Engineer: A lone tryptophan sits in a loop at our site on the target, AmmeMemoRadiSam system protein B from saccharomyceta.

The target sequence is: MSTKQMERSATHAGSWYLRDKTSLDHQLTDFLGNVPAASFEHGPLPVPDARIIIAPHAGYSYSGPTAAWAYKSWDVSKIERVFLLGPSHHVYLSNCAVSQCTEYQTPLGNIPIDTKTIDELSKTGKFQKMSKAVDEDEHSLEMHLPYIYKILSESEGGMRPLVPVMVGALSTRSEREFGELLSPYLADPKNGFVISTDFCHWGTRFGYTNYVDDADCDNVRSLNSSSYFSSSSHGRTVLNPEVPIYKSIEIMDYKGMDISNGGSHAEWTEYLARTKNTICGRHPLGVLIAGIEYLRNKGVELALDQRRPVPGTGPAEVVAKENLTGEEALKYRFGKIYWVQYKQSSHCKNLSDSSVSYASGFAKA

The starting 70-residue minibinder is: SQEIIDILEEILDLLEELYKLVKAEGDPSDEKILEEIEEAIEPVQNFRMFQVFKHFRKVVGEGSEEPKLR

Predicted starting complex, target first:
């Protein structure tokens, strides 16, 4: 029983990215070609087993070069399906939504939707279905489509079907629930994952002017905040002279990257609560972190059931990393995120400036 | 709107101050109350963030033919 055809139009072509196929293809080829393969820290490009990537979704003139580092790292050799998770900018929802479309258009070519997997997710009762209009308004997923199409269509396996997931404003509990729900797909090497997020949106135009000057982000303060209990005005020149605003933004973003890497969903949510960093894809990334954490914990339970230790998972206790050998260390590294590029749209130096941060990473699984 | 964002920020400031005041009293029996205050902060911050990104797209996207920053 086939699903009735419904195509999502490339509604942001010509504004957020180029509409012309040849020009767009050349631009993406140039972005990908500028990733310095010879000096790449994590080995060859693509990175073996790096089927999960995280990349930004701003206009290509701003974030396209940064996104190329994720896509160049992306190992699609075993992928038969791609999950694309991104935040909802235009509709408020407290769960996740799946597409009703059967195909997504791009200027480079069309991407088929995996309607069977969409039906599986819908049957859980945890996802809503977004209208075509809502689908077409949301740029966070669309901005990845030209890159996904280019990488996959040029690979040996050709274009694979897509599972687009709009991730709403989830609670901490909901991030864990969706992480667990998606974990069977995350564990299956036939599934690629693309997590869509920008990092800090800083400036009064974003309602976010938080500042830190320490690497642990212990002393977060707003440069332009009002408070019922404060007798002093903010937004003054009480900056650490060695930490200009753009360095403060970098410190905050790097702390978030470090924590996302650490495998604790609780630490990720605590970091967001403390800093209030304006990471638009914080919930898609939280779902990924929770799913990875769930799988690592499940691996511990399986090892104990088989009456032998698994590296990093000793009986009733977590074995310290420094006690692990080669094969044991590899199992502990499941889903560890490696951040490979960071950029800010501009360097904020005073309260009147604004910027958006971009980061790209991958995870082996 | 900016007015909604400003109100949500004030609500967050009040909730955070309430948390600090309850915690400063140091009563170990208040741990559950502190948890509930933290849980109340979460949806307000989520709604504020949604309003920020919705407001920014509306202002920037409607008047620009340049590539977007988001």
């Amino acid at each position: 029983m086939s699903t009735k055809q419904m195509e999502r139009s490339a509604t942001h072509a010509g504004s957020w990215y180029l509409r012309d196929k040849t020009s767009l293809d050349h631009q993406l080829t140039d972005f990908l070609g500028n990733v310095p393969a010879a000096s790449f820290e994590h080995g060859p490009l693509p990175v073996p087993d790096a089927r999960i990537i995280i990349a930004p979704h701003a206009g290509y003139s701003y974030s396209g070069p940064t996104a190329a580092w994720a896509y160049k790292s992306w190992d699609v050799s075993k992928i038969e399906r791609v999950f694309l998770l991104g935040p909802s900018h235009h509709v408020y929802l407290s769960n996740c939504a799946v597409s009703q479309c059967t195909e997504y258009q791009t200027p480079l070519g069309n991407i088929p939707i995996d309607t069977k997997t969409i039906d599986e997710l819908s049957k859980t009762g945890k996802f809503q279905k977004m209208s075509k209009a809502v689908d077409e308004d949301e740029h966070s997923l669309e901005m990845h489509l030209p890159y996904i199409y280019k990488i996959l269509s040029e690979s040996e396996g050709g274009m694979r079907p897509l599972v687009p997931v709009m991730v709403g404003a989830l609670s901490t509990r909901s991030e864990r629930e969706f992480g667990e729900l998606l974990s069977p797909y995350l564990a299956d090497p036939k599934n690629g994952f693309v997590i869509s997020t920008d990092f800090c949106h800083w400036g009064t135009r974003f309602g976010y002017t938080n500042y830190v000057d320490d690497a642990d982000c212990d002393n977060v303060r707003s440069l332009n905040s009002s408070s019922y209990f404060s007798s002093s005005s903010h937004g003054r020149t009480v900056l650490n002279p060695e930490v200009p605003i753009y360095k403060s933004i970098e410190i905050m973003d790097y702390k978030g990257m470090d924590i996302s890497n650490g495998g604790s969903h609780a630490e990720w949510t605590e970091y967001l609560a403390r800093t209030k960093n304006t990471i638009c894809g914080r919930h898609p990334l939280g779902v990924l972190i929770a799913g990875i954490e769930y799988l690592r914990n499940k691996g511990v339970e399986l090892a104990l059931d088989q009456r032998r230790p698994v590296p990093g998972t000793g009986p009733a206790e977590v074995v310290a990393k420094e006690n692990l050998t080669g094969e044991e260390a590899l199992k502990y590294r499941f889903g560890k995120i490696y951040w490979v590029q960071y950029k800010q749209s501009s360097h904020c130096k005073n309260l009147s400036d604004s910027s958006v941060s971009y980061a790209s990473g991958f995870a082996k699984a | 709107s900016q007015e909604i964002i400003d109100i949500l920020e004030e609500i967050l400031d009040l909730l955070e101050e309430l948390y600090k005041l309850v915690k400063a009293e140091g009563d170990p029996s208040d741990e559950k109350i502190l948890e509930e205050i933290e849980e109340a902060i979460e949806p307000v911050q989520n709604f504020r963030m949604f309003q920020v990104f919705k407001h920014f797209r509306k202002v920037v996207g409607e008047g620009s033919e340049e590539p977007k920053l988001r």

Analyst: Every structure here, and every gain, loss or tie, is computed rather than measured.

Engineer: The binder's last residue, Arg70, only grazes the target around His57, His139 and His201. Does Arg70Ile leave binding better or worse?

Analyst: Better, as predicted, so it becomes the baseline. Ile70 rests against target His201 and Phe206, and its backbone hydrogen-bonds to His57 and His139. A compact hydrophobic side chain probably fits these rings better. Binder Leu14 also gains contact with target Phe229.

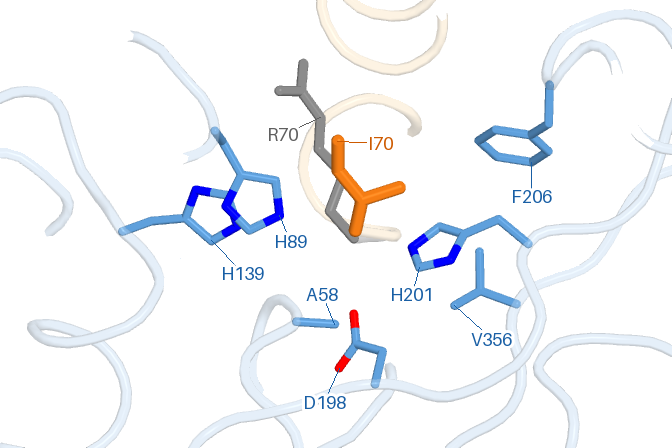
Arg70Ile near target His139, His201 and Phe206, with the old side chain gray, the new orange and target residues blue. Only one of the repeated predictions is pictured each time, with dashes for its possible hydrogen bonds; only those that persist from model to model count as bonds in the text.

Engineer: Binder Phe56, in helix 2, lies against target Arg205 and Phe206. Does Phe56Tyr gain or lose affinity?

Analyst: Neither; predicted affinity is conserved, and Phe56 stays. Tyrosine keeps both partners, so its hydroxyl seems to add little.

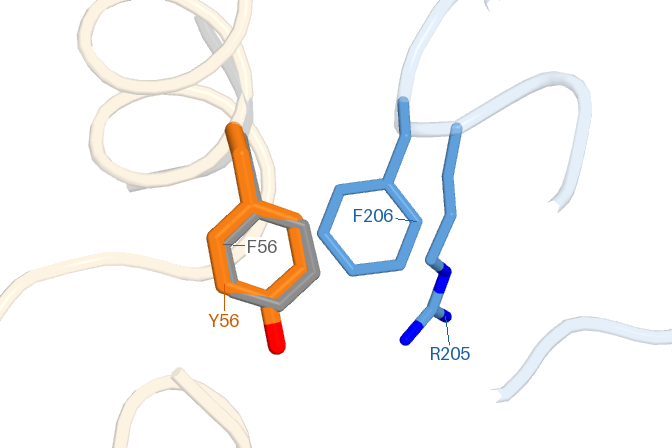
Phe56Tyr beside target Arg205 and Phe206.

Engineer: Binder Val52 touches target Phe206, while Lys68, in helix 3, meets target Ser15, Trp16, Gly59 and Tyr62. Does Val52Phe/Lys68Phe strengthen, weaken or preserve binding?

Analyst: It weakens binding, by this estimate, and is dropped. Phe52 adds target Thr278, and Phe68 keeps lysine's partners, so the contacts don't explain it. Added bulk or lost charge could be responsible.

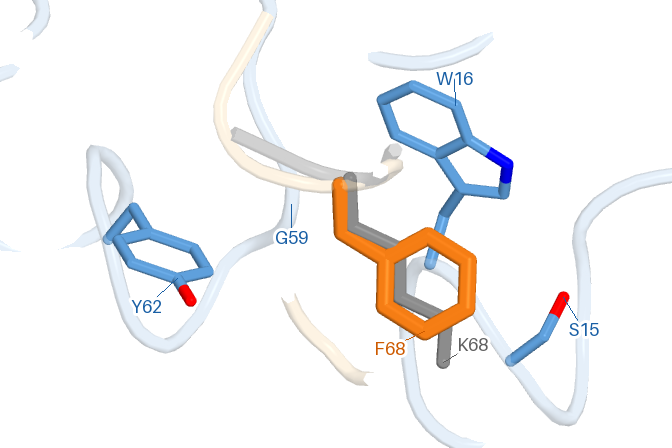
Lys68Phe with target Ser15, Trp16, Gly59 and Tyr62.

Engineer: In helix 1, binder Asp13 brushes target Ser227, Tyr228 and Phe229. Would Asp13Asn be a gain or a loss?

Analyst: Neither one, in the model, so the baseline holds. Asn13 makes no lasting contact, suggesting this charge matters little.

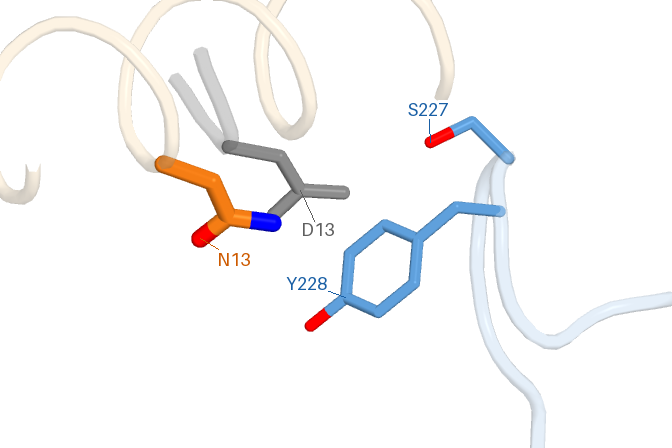
Asp13Asn near target Ser227 and Tyr228.

Engineer: Binder Glu17 touches target Phe229, and binder Leu69 nestles against target Tyr62, Phe206 and Val356. True or false: Glu17Asp/Leu69Tyr binds about as well as the baseline?

Analyst: False; this candidate is predicted to bind worse and is set aside. The shorter Asp17 loses Phe229. Tyr69 keeps leucine's contacts and adds hydrogen bonds to target Arg205 and Ser354. Lost packing or a crowded ring might outweigh those bonds.

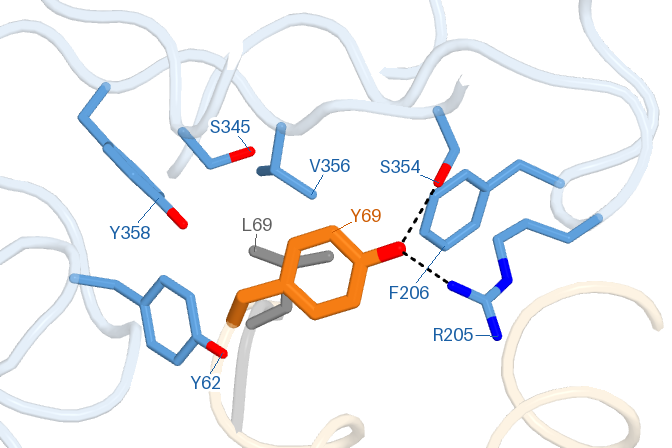
Leu69Tyr among target Tyr62, Arg205, Phe206, Ser354 and Val356.

Engineer: Binder Phe47 leans on target Tyr92, and Pro67, in helix 3, skims target Trp16. Is Phe47Ile/Pro67Ala a better binder?

Analyst: Yes, it's predicted to be better, and both substitutions carry forward. Their partners are unchanged, and binder Phe53 loses target His89, so contacts offer no explanation. Alanine may suit the helix better than proline, but neither substitution is isolated.

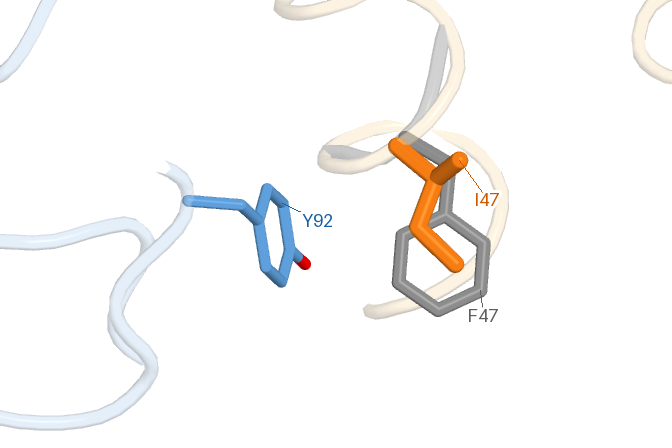
Phe47Ile beside target Tyr92.

Engineer: In helix 1, binder Glu9 just reaches target Gly207, and binder Leu12 has no stable partner. Is binding better or worse with Glu9Lys/Leu12Ile?

Analyst: Better, by prediction, making this the baseline. Lys9 has no persistent contact, and Ile12 only grazes target Lys276. That leaves the cause unclear; overall charge or helix packing might contribute.

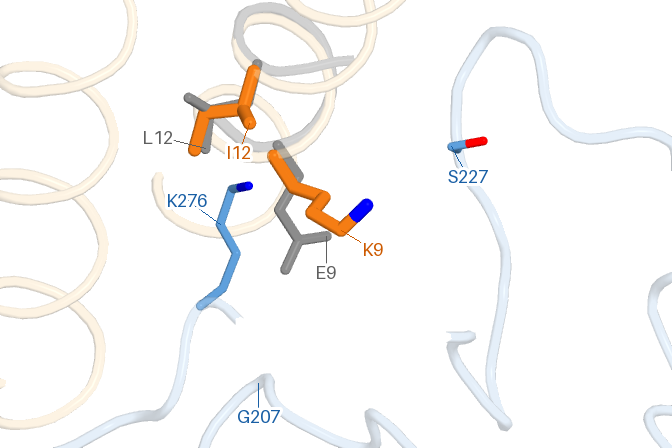
Glu9Lys/Leu12Ile with target Gly207, Ser227 and Lys276.

Engineer: Binder Gln45 touches target Lys276, and binder Ile70 meets target His201 and Phe206. Does Gln45Tyr/Ile70Leu gain or lose affinity?

Analyst: Neither; computed affinity holds, as does the baseline. Tyr45 adds hydrogen bonds to the target backbone at Lys276 and Asn277, plus contact with Arg282. Leu70 keeps its backbone bonds and Phe206 but loses His201. The effects may cancel, or both be small.

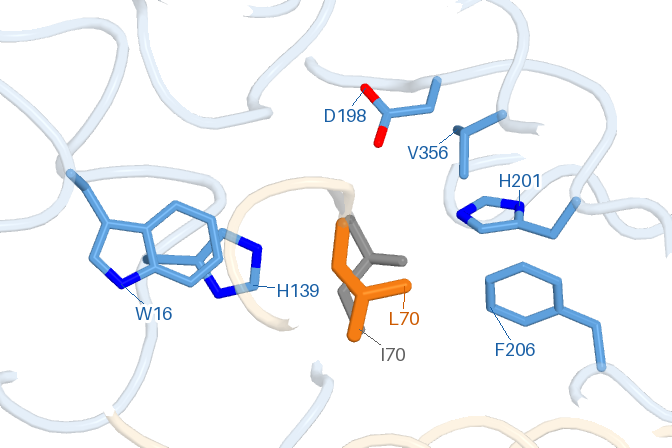
Ile70Leu near target His139, His201 and Phe206.

Engineer: Binder Glu42, in helix 2, hydrogen-bonds to the side chain and backbone of target Thr172. What's your estimate for Glu42Tyr: stronger, weaker or preserved?

Analyst: Weaker, by this estimate, so Glu42 stays. Tyr42 trades those bonds for one to target Glu175 and lies against Ser171, Thr172, Thr269, Leu272 and His283. Elsewhere, packing on target Lys276 grows, but binder Phe50 loses target His89 and binder Arg57 loses its bond to His90. The bulky ring may shift the helix.

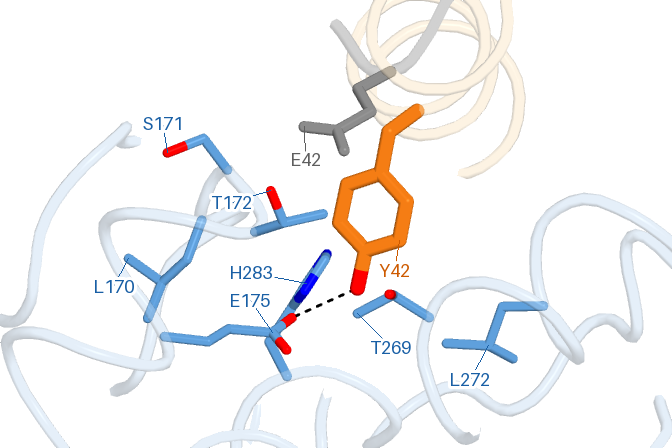
Glu42Tyr among target Ser171, Thr172, Glu175 and His283.

Engineer: Binder Asp6 makes no regular contact, while Met49, in helix 2, rests on target Thr278 and Arg282. Would Asp6Asn/Met49Gln be a gain or a loss?

Analyst: Neither is predicted, and the baseline stands. Asn6 remains unengaged. Gln49 keeps the packing and hydrogen-bonds to target Arg282 and the Lys276 backbone, perhaps just repaying the cost of burying an amide.

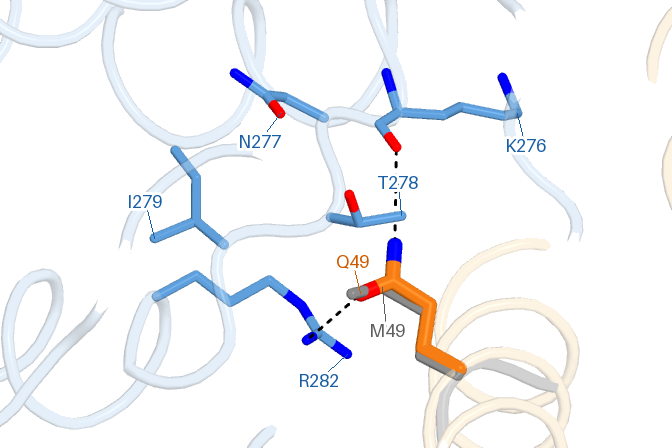
Met49Gln with target Lys276, Thr278 and Arg282.

Engineer: Binder Leu14 sits against target Tyr228 and Phe229. True or false: Leu14Ala and the baseline bind about equally?

Analyst: True, as modelled, and Leu14 stays. Ala14 keeps only Phe229, while binder Asp13 gains a hydrogen bond to target Ser227, which may compensate.

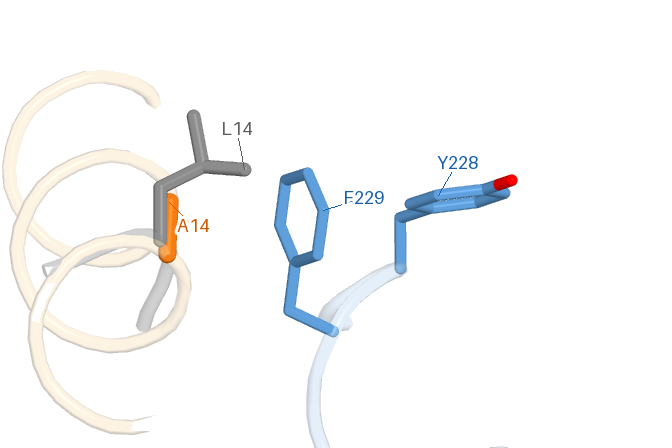
Leu14Ala beside target Tyr228 and Phe229.

Engineer: Binder Val59 has no settled target contact, and binder Ala67 brushes target Trp16. Is Val59Thr/Ala67Gly a better binder?

Analyst: No, it's predicted to be on par, so the baseline remains. Both positions stay marginal to the interface, which may explain the tie, although binder Glu65 gains hydrogen bonds to target Ser61 and Tyr62.

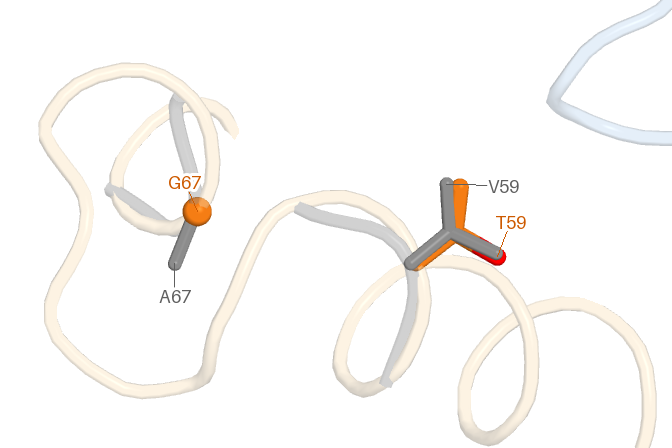
Val59Thr/Ala67Gly, with no target residue close enough to draw.

Engineer: Binder Glu42 bonds to target Thr172, and binder Phe53 contacts target His201 and Cys280. Does Glu42His/Phe53Asn strengthen, weaken or preserve binding?

Analyst: It preserves binding, by this estimate, and isn't adopted. His42 leaves Thr172, touching target Ser171 and bonding to the Leu170 backbone. Asn53 merely skims target His89. Apparently neither the Thr172 bonds nor the Phe53 ring is indispensable, though one substitution could mask the other.

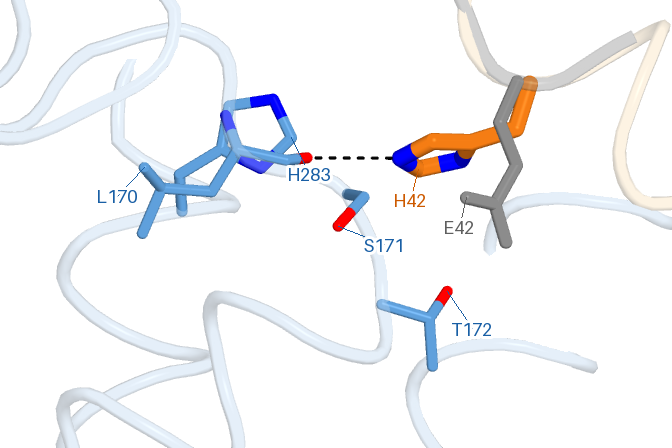
Glu42His near target Leu170, Ser171 and Thr172.

Engineer: Binder Phe50 lies along the target loop from His89 to Tyr92. Would Phe50Leu be a gain or a loss?

Analyst: Neither one, by prediction, so Phe50 stays. Leucine covers the same residues, and binder Phe53 regains target His89. Hydrophobic coverage seems sufficient without a ring.

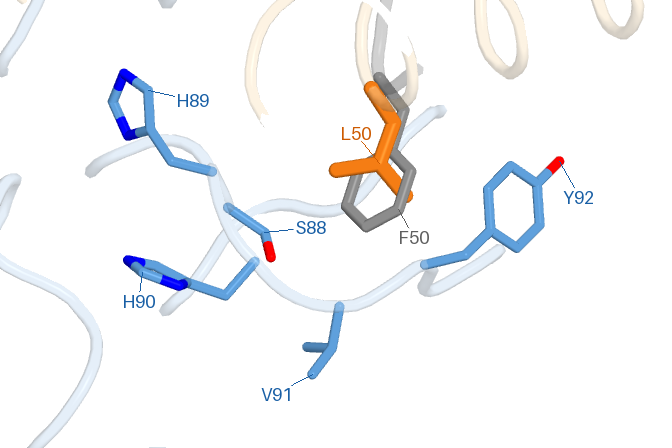
Phe50Leu along target His89, His90, Val91 and Tyr92.

Engineer: Which candidate ranks best overall?

Analyst: The one carrying Glu9Lys/Leu12Ile/Phe47Ile/Pro67Ala/Arg70Ile. It is predicted to bind far better than the start, with a confidently modelled interface.

Its sequence is: SQEIIDILKEIIDLLEELYKLVKAEGDPSDEKILEEIEEAIEPVQNIRMFQVFKHFRKVVGEGSEEAKLI

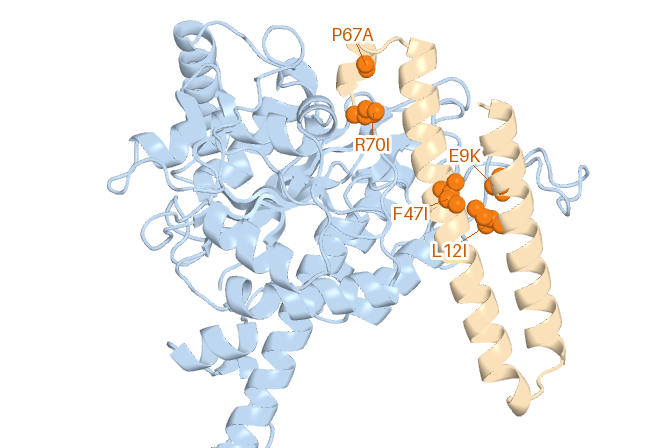
The whole final complex, target pale blue and binder pale orange, with side chains that differ from the start as orange spheres.

Engineer: What does this target want from a binder?

Analyst: The predictions favor a branched hydrophobic residue at binder position 70, against target Phe206, with its backbone bonded to His57 and His139. They also favor hydrophobic packing from helix 2: Ile47 on target Tyr92, phenylalanine or leucine at 50 along the same loop, and an aromatic at 56 on target Arg205 and Phe206. Position 49 accepts methionine or glutamine. Binder Asn46 bonds to target Arg282 and His283, and binder Glu16 pairs with target Lys276, though neither is varied.

Ile47 with Ala67, and Lys9 with Ile12, are supported only as pairs. The predictions favor keeping binder Lys68 by target Trp16 and Leu69 by target Tyr62, and avoiding Glu42Tyr, Val52Phe/Lys68Phe and Glu17Asp/Leu69Tyr. Each of those introduces aromatic bulk and new contacts, yet lowers predicted binding.